User: My target is a peptidase C39-like domain-containing protein from Caudoviricetes, the tailed phages.

Target: MIPQTQPTSNSCISACLAMLAGVPTEDAVQQFHDALWVEGKPIRWCLEELGIQYRSVFYEGHTCYGGKVYLAKVASLNTRGGLHQVIIDCRGEQTVVLDPAQGFEDKFYYAWEPTKGDDEWAVPLESWLIEYEVVPHD

Starting 69-residue minibinder: HLSKPLVIIIKGKSMNIYADVLYGLSDEVLYLLLEARRYHKRGNRKKVEETLDEIIELVGEENVEVRVQ

Where does the binder sit?

Model: It covers target strand residues V74, A75, L83 and L129 and nearby loops. The binder's first helix supplies most contacts, through D27, L30, Y31, L34, R37, K41 and R42, while its loop residue V21 meets target F58. All structures and binding outcomes here are computed predictions, not measurements. Each trial mutates the best design so far, called the template.

User: After Y18M, does the binder attach better?

Model: No, it is predicted to attach about as before, so the template stays. Y18, on the binder's second strand, only grazes target G61, and methionine makes no lasting contact, so little seems to be lost.

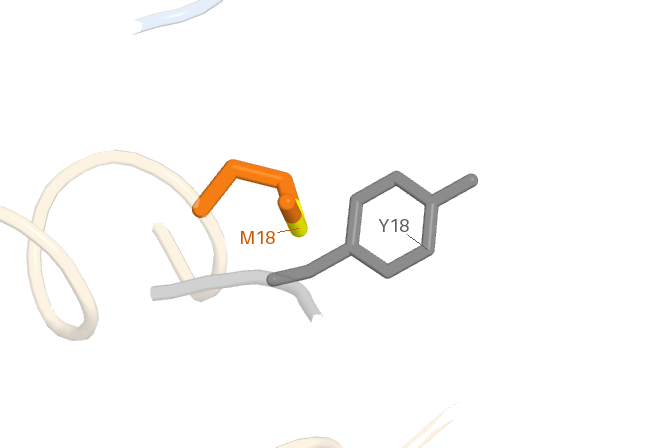
Y18M, with the old binder overlaid on the new pose, the old side chain gray and the new orange; target residues, blue elsewhere, are too distant to draw. Throughout, dashed lines are the polar contacts of just the one model drawn; the discussion ignores those that don't recur across predictions.

User: Does Y23L+Y31F+L34M compromise binding relative to the template?

Model: Yes, it compromises predicted binding. In the binder's loop, L23 brushes target F58, where tyrosine has no stable contact. On the helix, F31 keeps target A75 and G81 but loses G82, while M34 keeps leucine's partners and adds target K73. No single mutation can be blamed.

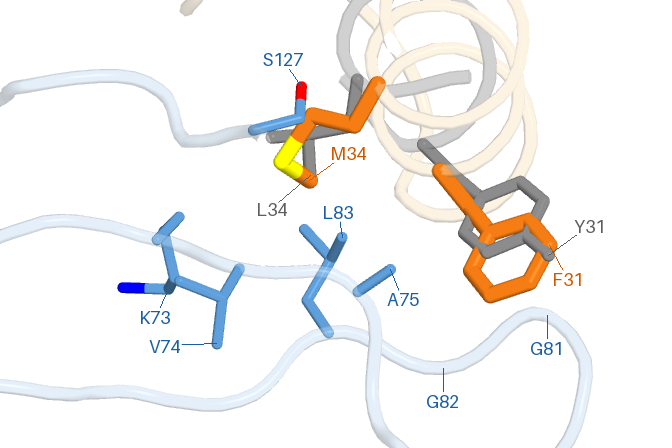
L34M and Y31F beside target K73, V74, A75, G81 and G82.

User: Does L34S hurt binding?

Model: Yes, it hurts predicted binding badly. Binder L34 nestles against target V74, A75, S127, W128 and L129, with a backbone hydrogen bond to S127. With serine, no reliable pose emerges. A small polar side chain probably cannot fill this largely nonpolar patch.

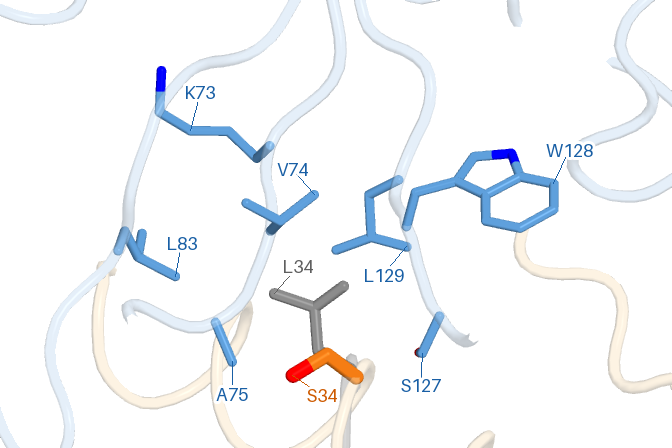
L34S overlaid on the earlier pose, with target V74, A75, W128 and L129.

User: How would you describe the impact of L33A?

Model: Negative, most likely, according to the prediction. Neither residue at this helix position holds a target contact, so contacts do not explain it. Leucine may support the binder's own fold.

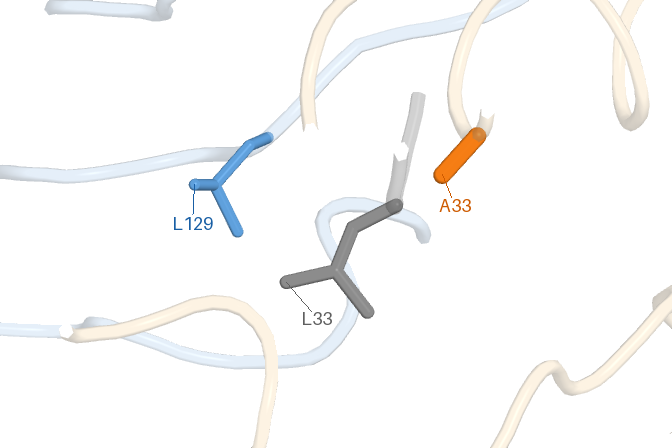
L33A with target L129.

User: Does N16D improve complementarity at the interface?

Model: Yes, predicted binding improves, and this becomes the template. On the binder's second strand, N16 has no lasting contact, whereas D16 rests against target G61. The similarly sized but charged side chain may help seat the strand along that loop.

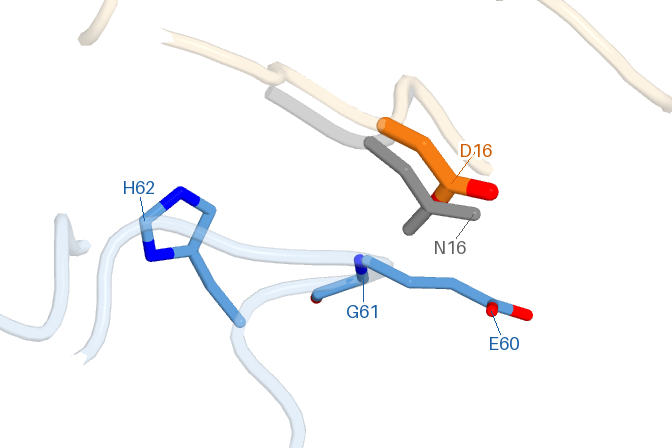
N16D beside target E60, G61 and H62.

User: Does the binder attach better after Y18Q+D27E+E35R?

Model: No, it is expected to attach far less well. In the template, binder Y18 now lies against target Y59 and E60, D27 meets target L83, and E35 skims target A75. The variant cannot be placed reliably. Losing the aromatic ring or reversing a charge could matter, but the trial does not separate the mutations.

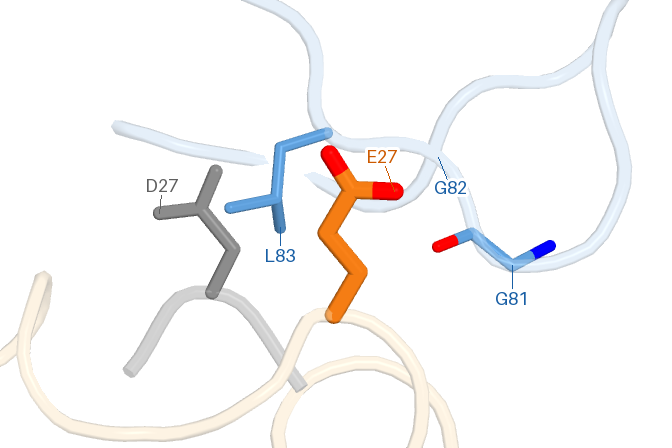
D27E beside target G81, G82 and L83.

User: Does A19V compromise binding?

Model: Yes, modelled binding suffers. Binder loop residue A19 grazes target F58; valine loses that touch, and the pose shifts. Binder L6 gains target Y59, and binder K11 and R37 gain H62. However, binder D16, I17 and Y18 lose their respective links to G61, H62 and Y59, apparently a poor exchange.

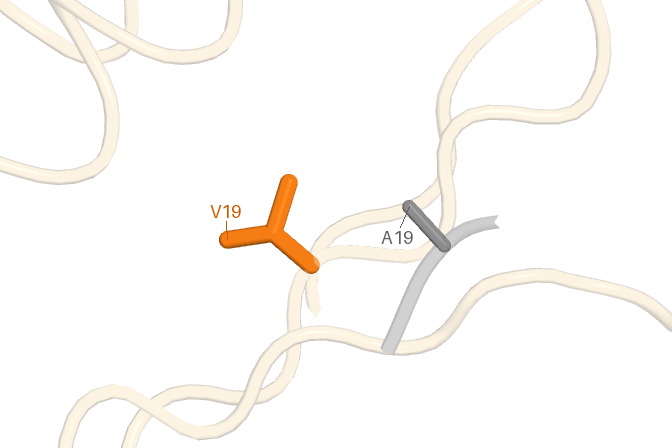
A19V, with the old binder overlaid on the new pose and no target residue near enough to draw.

User: Does I17Y+L34I+E35G hurt binding?

Model: Yes, the predicted damage is large. In the template, binder I17 makes a backbone hydrogen bond to target H62, L34 fills its patch, and E35 skims target A75. The variant has no dependable pose. Isoleucine's branching may fit poorly, glycine may loosen the helix, or tyrosine may crowd the strand.

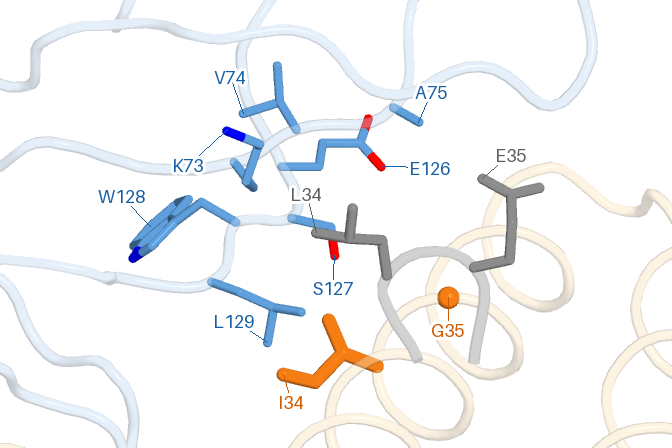
L34I and E35G overlaid on the earlier pose, with target V74, A75, S127 and W128.

User: What is the impact of A19V+V21E+E57R?

Model: Most likely positive, by the prediction, and all three enter the template. Binder V21 has no stable contact by now, but E21 forms a salt bridge with target R44 and leans on F58. Binder V19 brushes target F58 and Y59, and R57, on the second helix, stays clear. Binder D16 loses target G61, and K41 its hydrogen bond to target E126. Since A19V alone is unfavorable, E21 is a plausible but unisolated cause.

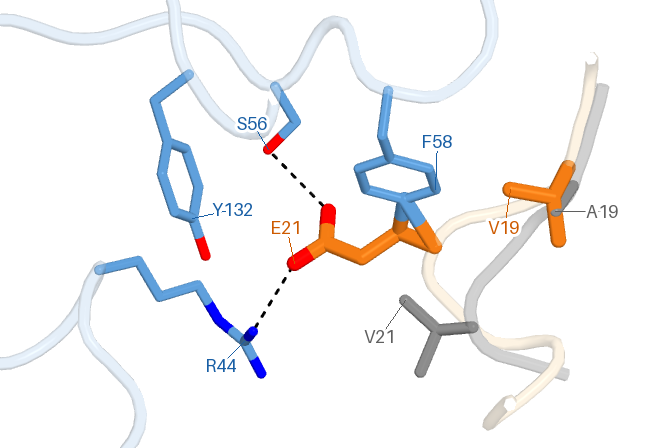
A19V and V21E with target R44, S56, F58 and Y132.

User: Does E21M+L34V+K41N improve complementarity?

Model: No, predicted binding worsens sharply. Binder M21 trades target R44 and F58 for Y59, and the shorter V34 loses target K73 and W128. Binder N41 gains a hydrogen bond to the backbone of target E126, and binder L30 reaches F58, seemingly too little compensation.

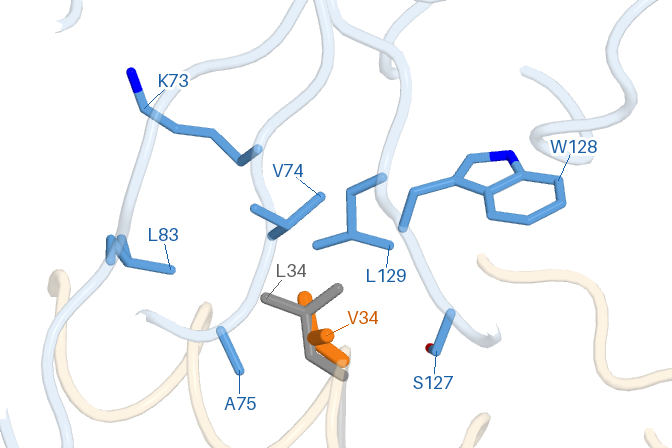
L34V with target K73, V74, S127, W128 and L129.

User: With L34Y, does the binder attach better?

Model: No, it is predicted to attach much less well. Leucine's fit against target K73, V74 and S127 through L129 gives way to an uncertain pose. Tyrosine is probably too bulky for this space.

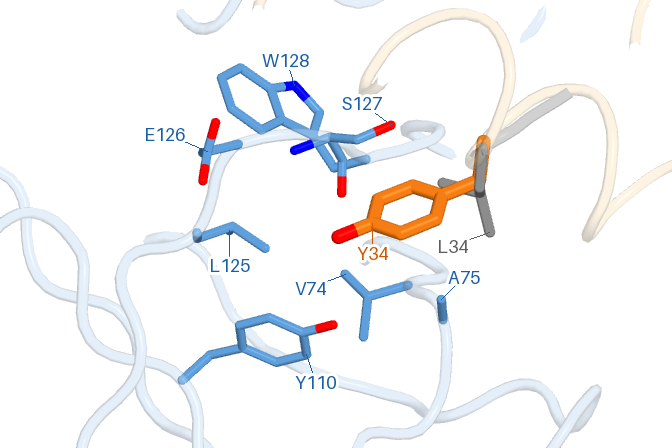
L34Y overlaid on the earlier pose, with target V74, Y110, L125 and W128.

User: Does L22V compromise binding?

Model: No, it matches the template in predicted binding and is not carried forward. Binder loop residue L22 only brushes target F58 here, so losing that touch appears to cost little.

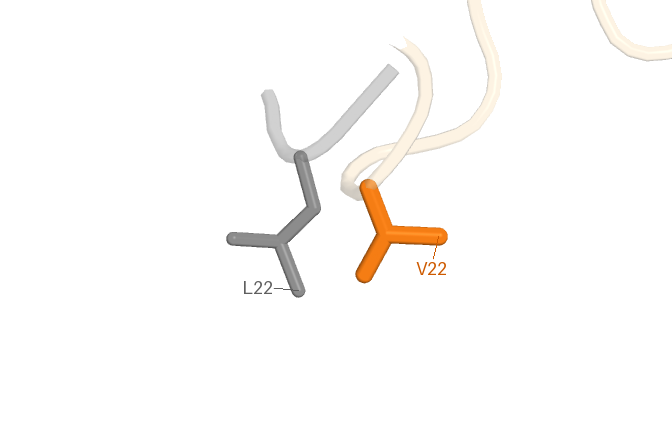
L22V, with no target residue near enough to draw.

User: Does E21D hurt binding?

Model: No, it is predicted to help, and it joins the template. The shorter aspartate loses the salt bridge to target R44 and only grazes F58. Elsewhere, binder I17 gains packing against target H62 and L129, and binder Y23 against F58, while Y31 loses target L83. The benefit may come from these neighbors settling closer.

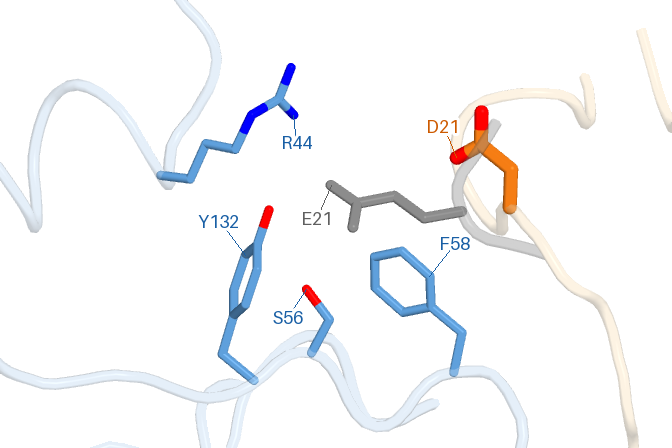
E21D with target R44, S56, F58 and Y132.

User: How would you describe the impact of L34H?

Model: Most likely strongly negative, going by the prediction. Leucine contacts target K73, V74, W128 and L129, whereas histidine leaves the binder without a convincing placement. Its flat, polar ring presumably suits this patch poorly.

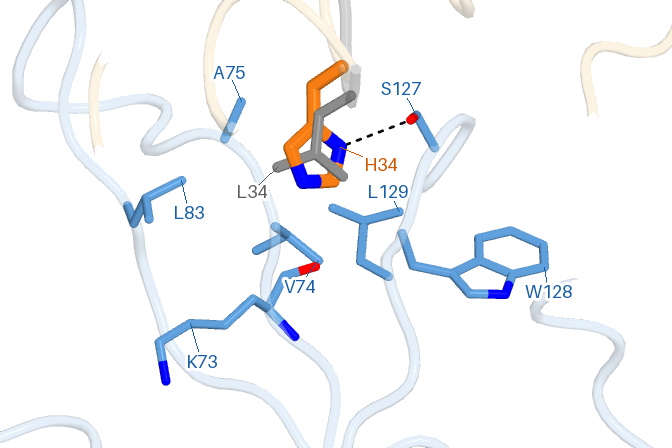
L34H with target K73, V74, W128 and L129.

User: Does V19I improve complementarity?

Model: No, computed binding worsens. Binder V19 lightly touches target F58 and Y59, while I19 reaches target L129. Meanwhile, binder I17 loses its packing against H62 and L129, and Y18 loses target Y59. The larger side chain may displace the strand.

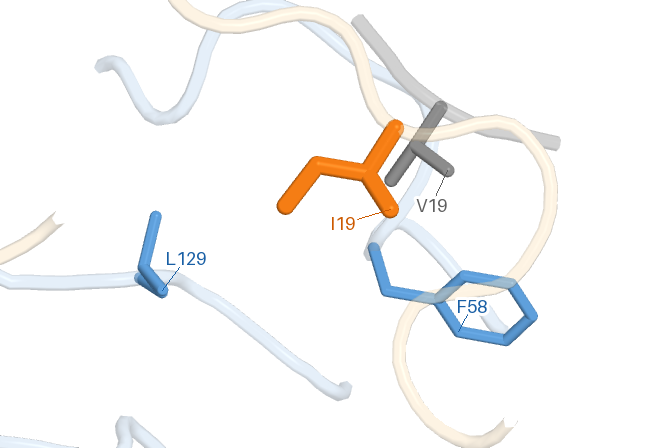
V19I with target F58 and L129.

User: After L22M+L30G+L34Y, does the binder attach better?

Model: No, it is expected to attach far less well. Binder L22 now lies against target F58 and L129, and methionine keeps only F58. Binder G30 merely skims leucine's partners, target L83 and L129. Binder Y34 trades target K73 and L129 for packing against A75 and S127. Binder Y23 gains target P42 and I43, and R37 gains target H62, but binder I17 and Y18 lose contacts. L34Y is already unfavorable alone, and uncovering L129 probably adds to the harm.

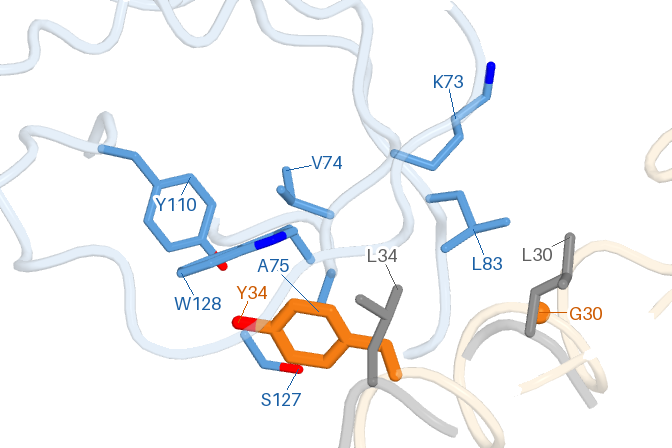
L34Y and L30G with target V74, A75, L83, S127 and W128.

User: Which design is best overall?

Model: The one carrying N16D+A19V+V21D+E57R relative to the start. Its predicted binding is far better, with a confidently modelled interface.

Final sequence: HLSKPLVIIIKGKSMDIYVDDLYGLSDEVLYLLLEARRYHKRGNRKKVEETLDEIIRLVGEENVEVRVQ

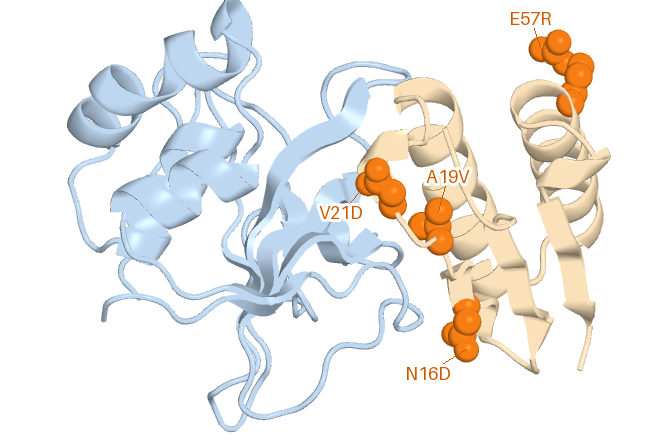
The final complex, with the target pale blue, the binder pale orange and side chains that differ from the start as orange spheres.

User: What does this target want from a binder?

Model: The predictions favor leucine at binder position 34, against target K73, V74, W128 and L129. Serine, tyrosine and histidine each fare far worse; methionine, isoleucine and valine appear only in unfavorable combinations. Along the same helix, nonpolar L30 covers target L83 and L129, aromatic Y31 covers target A75 and G81, and R37 hydrogen-bonds to the backbone of target W128. Basic R38, K41 and R42 flank target E126.

They also favor binder D16, I17 and Y18 lying along target Y59 through H62. In the binder's following loop, aspartate outperforms glutamate at 21 despite the lost salt bridge, L22 and Y23 cover target F58, and Y23 hydrogen-bonds to target E131 and Y132. Position 19 depends on context, with valine kept only in combination. The predictions argue against enlarging it to isoleucine, trimming binder L33 to alanine, or gaining contacts at the strand's expense.